Mutating a minibinder against an EAL domain protein

The surface this binder covered had two main parts: a helix studded with large hydrophobic side chains, including two tryptophans, and the edge of a neighboring beta strand, whose backbone offered hydrogen bonds. The target was an EAL domain-containing protein from Oscillatoriales.

Target sequence: MRFYHLDPFLHGTTAIGEWVLQTACTQNKAWQDALQPDLRVAVKFSVRQFQQFNLVQMVTNCLKKTGLSQKYLELEITETTAMQDVDYTTKILRDLQNMGVQIVLDDFGTGYCSLSYLTKFPLNILKIDKSFVSGLTTDPCERAIANAVAMLGRDLNLSVVAEGVETNDVRLRGQRSEKDGG

Starting binder, 65 residues: MIEARIIGYIPNPEKRPEPQPLEIPPEARGRRVTIRLEVRERRRGPPLVRFTIRVPDPDEPDDDR

Modelled complex:
């Protein structure tokens, strides 16, 4: 049962977002400590939760409470969510990226994000929608788009990942890049 | 919808992941909460792990509102 009071329900939505993030970060940290793997948390907020105030502070608090290093947290945002308010999105993503959180643009190539915003959003990873992967070998146009996006990500110093490619890595072949700022 | 996932590989295959006990907060009572742990064995290499927590938006029209 849900209570749809304007203020209490909106506050409950914020608390649920915090709980989900806190729980995932806690679980990831516990597994890192026990199993010594290199696991990552990917979180995806609804448009309403992404646009609520204090998102950056909530993320900061969860990472502090759990002890999870920021580099193991990825925030996934869709083209649709990012384009709702470009100036606000850019500010929030910049704040999160500056603290060390990885920023993932999800479902790229299926929506409304212009290429000019790819160069302006503070991103780390592009995820290509699975529809491009499922048609990669049978549709020359989709294959060309996927290849172009992979090359663009490489030129913009972004990692490009195809959703659903989990058999031996989560990134497109032919890219890997990293460097450690040593 | 809010979704958080943990994805990666367990380098020691003799140690299986077990989720920590979860405590559903009062704010999530009456909401649909999906918690799923998948461990995918591979022919070569360490198992792939995917742990998912998912809560739909309160105004998603799935179960009578």

All structures and binding effects described here were computed, and none was measured.

In the starting model, the binder's first strand paired with the target's strand at A42 and K44. A long binder loop and the third strand lay against the target helix carrying I16, W19, T23, Q27 and W31. Each mutant was made from the best design so far, called the parent, and its mutations were carried forward only if it became the new parent.

1. P17D put an aspartate in place of a loop proline that rested on target W31. The variant lost a great deal of predicted affinity, and no reliable bound structure emerged. Proline stiffens a loop and stacks well on aromatic rings, so a flexible, charged replacement probably gave up both advantages.

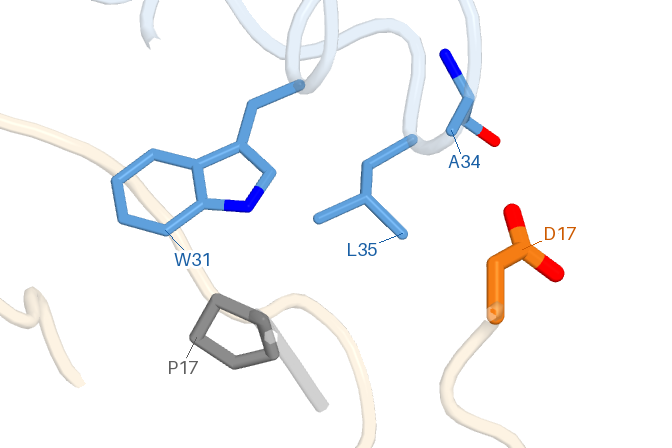
P17D laid onto the parent's pose near target W31, A34 and L35, with the old side chain gray, the new one orange and target residues blue. Here and below, any dashes link polar atoms that lie close in one sampled model; a bond that most other predictions lack is treated as absent in the text.

2. A4K replaced a first-strand alanine that sat against target V43. Once it was in the sequence, predicted affinity was far lower. The binder could no longer be placed with confidence, likely because a long, charged lysine did not fit where a methyl group had been tucked beside the paired strands.

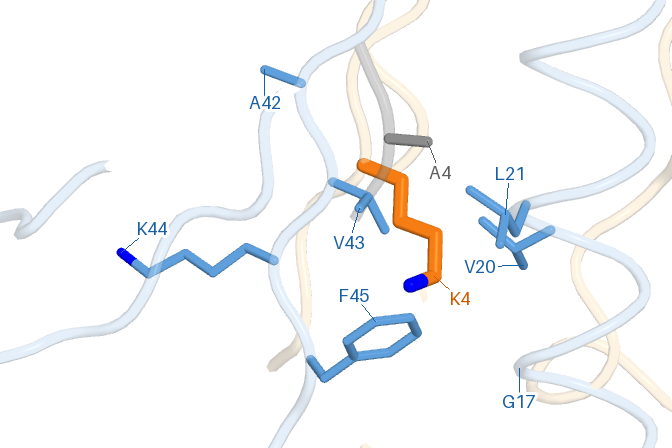
A4K laid onto the parent's pose among target V20, L21, V43 and F45.

3. Q20L changed a loop glutamine that lay against target Q27 and A30 and hydrogen-bonded to Q27 through its backbone. Predicted recognition of the target improved, and this mutant became the parent. Leucine kept the same contacts, so they did not explain the gain, though it may have suited that patch of helix better than a long polar side chain.

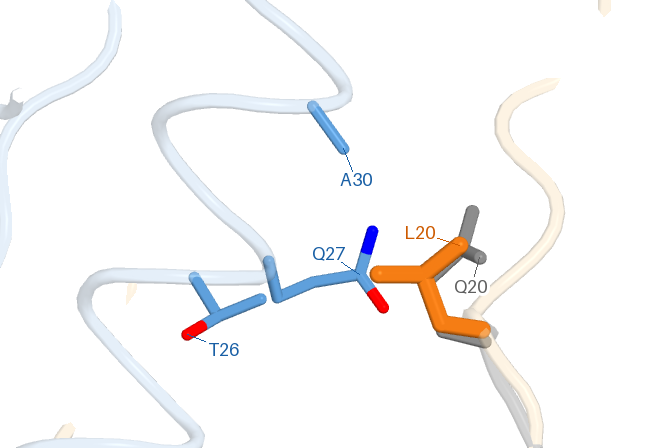
Q20L beside target T26, Q27 and A30.

4. E3Q altered a first-strand residue whose backbone paired with target K44, while I53G removed a third-strand side chain touching target W19, V20, T23 and A24. All told, the variant was predicted to bind far more weakly, with no dependable pose. Stripping a hydrophobic patch and loosening a strand with glycine seemed the likelier cause, but neither mutation was tested alone.

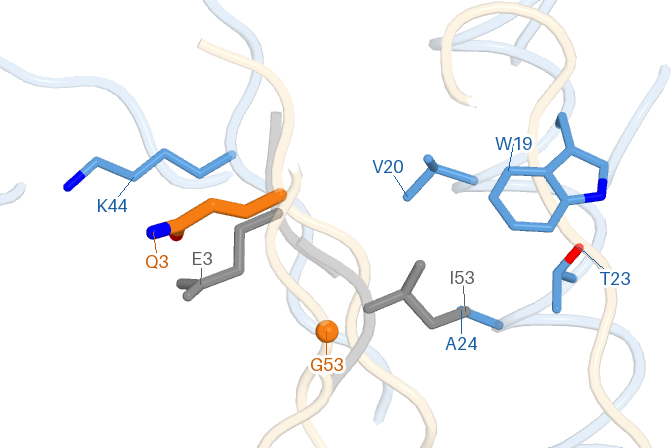
I53G and E3Q laid onto the parent's pose, with target W19, V20, T23, A24 and K44.

5. L22I moved the branch point of a loop side chain that only grazed target T23. With it, predicted binding came out stronger, making this the new parent. Isoleucine settled against both W19 and T23 of the target, and binder P19 picked up target W31. Since the two side chains are isomers, a better fit of shape was the probable reason.

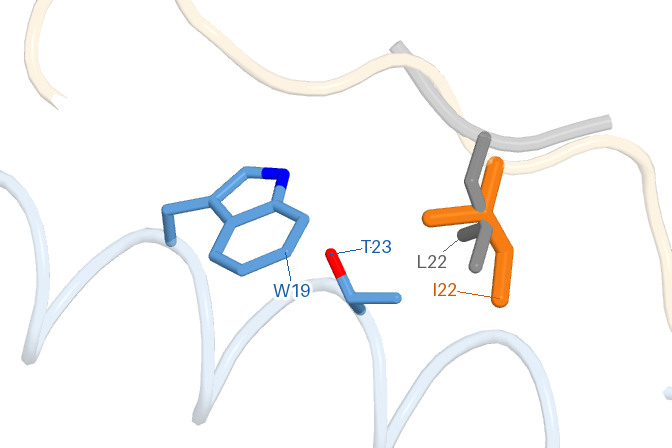
L22I next to target W19 and T23.

6. Y9P replaced a first-strand tyrosine that had only faint contact with target Q36. The variant roughly kept its predicted affinity, and the parent stayed. The pose shifted, with proline just brushing target Q36 and L39 and binder V49 meeting target W31. The tyrosine ring had apparently contributed little.

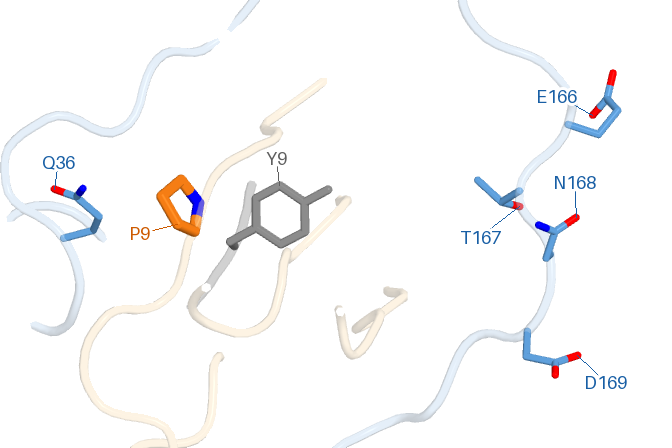
Y9P with target Q36, E166 and T167.

7. P25V changed a loop proline lying on target W19, and F51W enlarged a third-strand ring lying on target Q27 and W31. Once both were in, predicted affinity was lower. Valine kept its contact and tryptophan added target T23 and A24, but binder A28, I53 and P58 lost target I16, A24 and F9, respectively. The larger ring may have pried other contacts apart, although losing the proline could also have mattered.

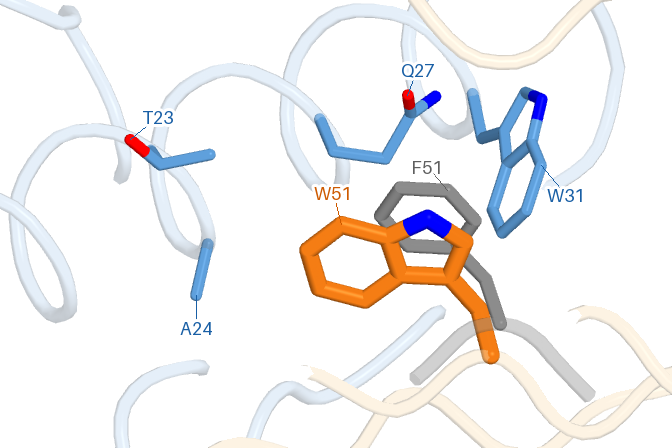
F51W against target T23, A24, Q27 and W31.

8. R16E and A28T changed two loop residues, an arginine that skimmed target L35 and an alanine seated on target I16. Modelled recognition was poorer than in the parent. Glutamate made no lasting contact, threonine only grazed target I16 and W19, and the backbone of binder E18 lost its hydrogen bond to target W31. Either mutation might have unsettled the loop, despite new contacts from binder I10 and P11.

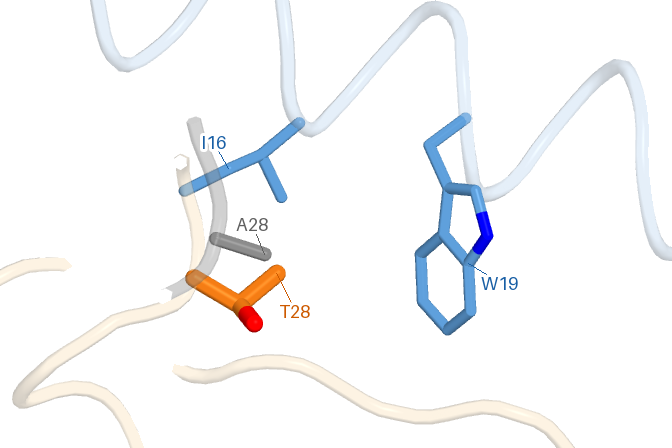
A28T near target I16 and W19.

9. P19L swapped a loop proline resting on target W31 for leucine. All told, predicted binding was about the same, so the parent stood. In a shifted pose, leucine touched target W31, A34 and L35, and its backbone hydrogen-bonded to target Q27 and W31. Binder P11, K15 and P17 each lost a contact, however, so gains and losses plausibly cancelled.

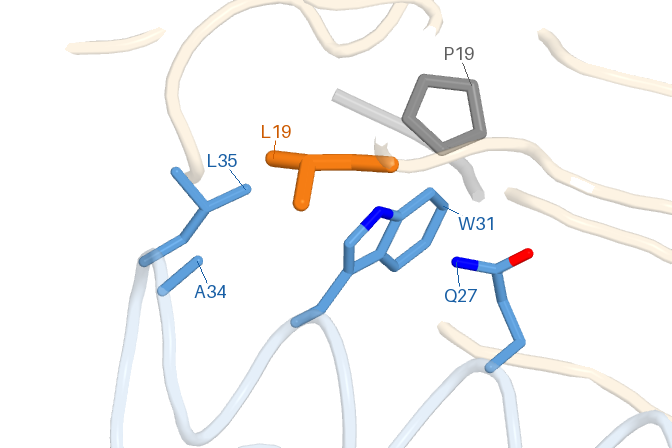
P19L with target Q27, W31, A34 and L35.

10. I7S changed a first-strand residue in marginal contact with target L39 and R40, and L20T replaced the leucine on target T26 and A30. Predicted binding came out about equal to the parent's, and neither was kept. Serine paired its backbone with target R40, while threonine retained the backbone bond to target Q27 and added another hydrogen bond to it. These may have offset the lost leucine packing.

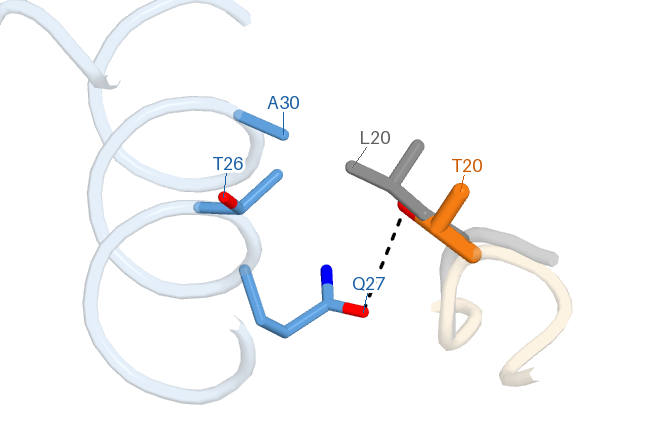
L20T beside target T26, Q27 and A30.

11. Y9P, at the tyrosine that brushed target Q36, was combined with G30D, at a loop glycine with no stable target contact. The variant gained predicted affinity and became the parent. Neither new residue engaged the target closely, although binder E27 reached target G12 and binder V49 reached target W31 as other contacts slipped. Y9P alone had been neutral, which pointed to G30D or the combination, but the contacts offered no clear mechanism.

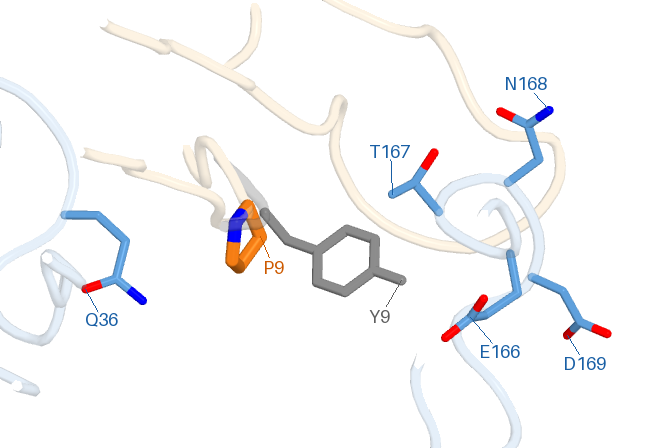
Y9P near target Q36, E166 and T167.

12. R31F replaced a loop arginine lying on target I16, and D57S a loop aspartate that just reached target S46. With both in the sequence, computed affinity was lower. Phenylalanine touched target G12 and I16, serine held no contact, and binder I2, L20 and E27 each lost some packing. A rigid ring may have fitted less well than arginine's flexible stem, or the aspartate's charge may have been missed.

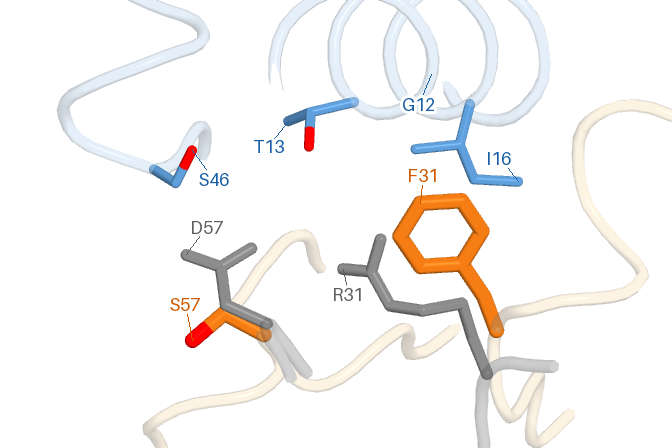
R31F and D57S with target G12, I16 and S46.

13. E27A shortened a loop glutamate that leaned on target G12 and A15. Predicted recognition about matched the parent's, and the mutation was left behind. Alanine only skimmed target G12, A15 and I16, while binder L48 met target T167. The glutamate's contacts near the end of the helix appeared dispensable.

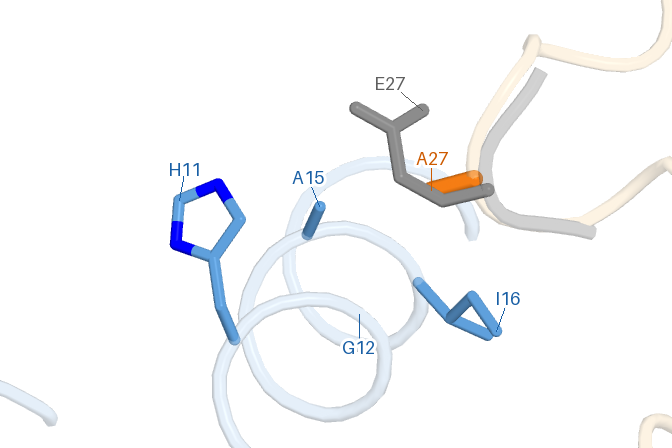
E27A near target G12, A15 and I16.

14. K15N changed a loop lysine that touched target L35 and hydrogen-bonded to the backbone of target A34, and F51W again enlarged the ring on target Q27 and W31. All told, the variant was predicted to bind more weakly. Asparagine lost the hydrogen bond, tryptophan spread onto target T23 and A24, and the pose shifted. As in mutant 7, binder A28 left target I16, casting suspicion on the tryptophan without isolating it.

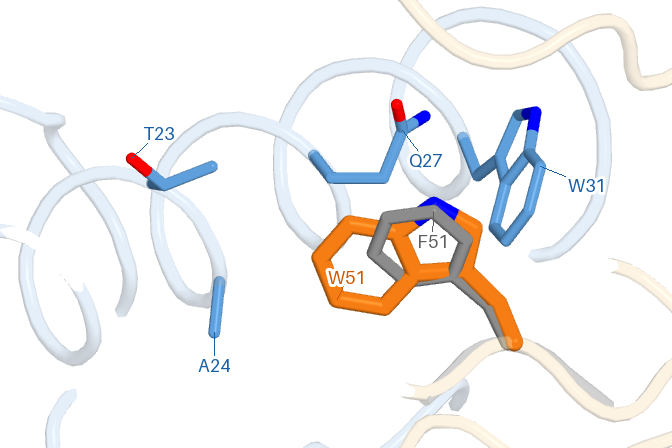
F51W among target T23, A24, Q27 and W31.

15. P19L replaced a proline that now only grazed target Q27 and W31, and R50L a third-strand arginine with no persistent target contact. Predicted binding came out stronger, and both passed into the new parent. Binder L19 packed against target Q27 and W31, and the backbone of binder E18 gained a hydrogen bond to target Q27, while L50 stayed unengaged. A better-seated loop may have helped, but P19L had been neutral in an earlier parent, so neither mutation could take sole credit.

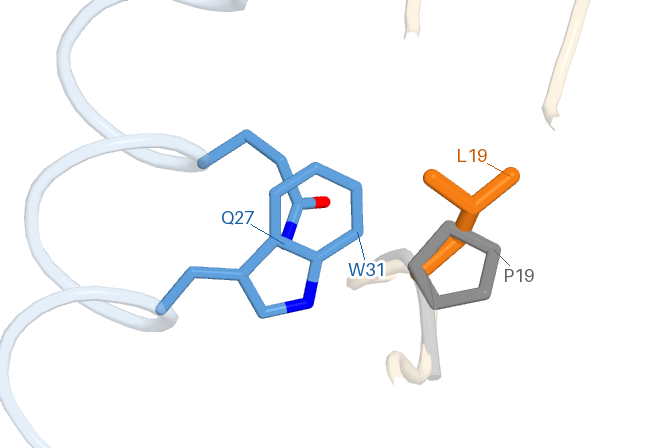
P19L beside target Q27 and W31.

16. E3V changed the strand residue paired with target K44, and E27A again trimmed the glutamate on target G12 and A15. The variant kept about the same predicted affinity and was not carried forward. Alanine made only glancing contacts, and valine preserved the strand pairing, presumably because that bond ran through the backbone and needed no glutamate.

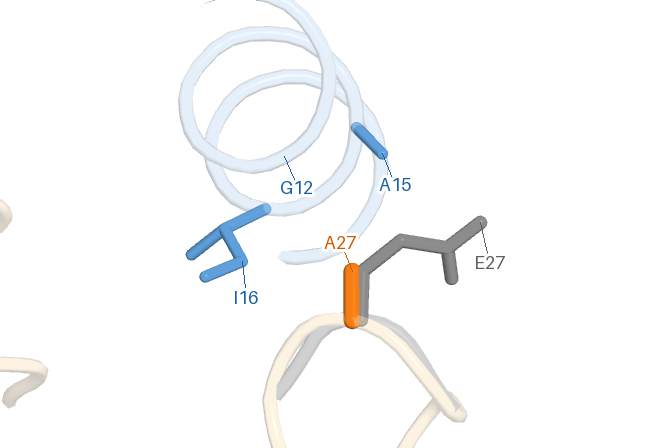
E27A with target G12, A15 and I16.

17. V49A shrank a third-strand valine on target W31, and D57T replaced an aspartate that by now formed a salt bridge with target R48. Once both were in, expected affinity was lower. Alanine still reached target W31, but binder L19 no longer did, and threonine merely brushed target S46. The lost charge pair, thinner packing around the tryptophan, or both could have been responsible.

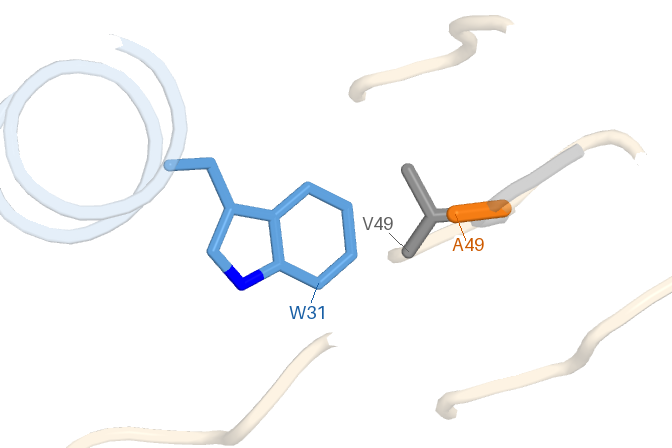
V49A next to target W31.

18. I6S put serine in place of a first-strand isoleucine touching target Q27, N28, W31, L39 and V41. Predicted recognition was far poorer than in the parent, and no trustworthy complex was found. Isoleucine had filled the space between the target's helix and strand, which a small polar side chain probably could not do.

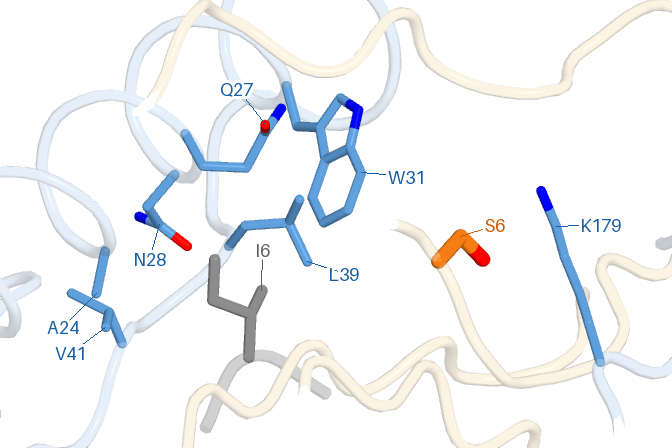
I6S laid onto the parent's pose among target Q27, N28, W31, L39 and V41.

The best design was mutant 15, which carried Y9P, P19L, Q20L, L22I, G30D and R50L. Its interface was modelled with confidence, and it was predicted to bind far better than the starting binder.

Final sequence: MIEARIIGPIPNPEKRPELLPIEIPPEARDRRVTIRLEVRERRRGPPLVLFTIRVPDPDEPDDDR

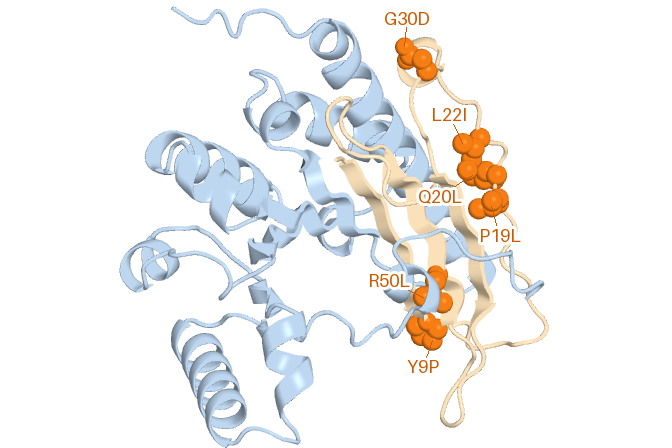
The final complex, with the target pale blue, the binder pale orange and side chains that differ from the start as orange spheres.

For this target, the predictions favored a binder strand paired with target A42 and K44, with a small side chain at binder position 4 and a substantial hydrophobic one at 6. Along the helix, they favored nonpolar cover for both tryptophans: binder P17, L19, V49 and F51 around target W31, and binder I22, P25 and I53 around target W19. Single mutations supported P17 and I22 directly, while support for the others came from paired changes. At binder position 20, leucine was preferred to glutamine, though threonine was tolerated alongside I7S. Paired changes also argued for keeping binder A28 and R31 against target I16, and an aspartate at binder position 57 facing target R48.

Binder positions 3, 9 and 27 accepted quite different side chains. The predictions disfavored lysine at 4, serine at 6 and aspartate at 17 and, less certainly, glycine at 53 and tryptophan at 51. On the whole they favored snug hydrophobic fits that left the neighboring contacts in place.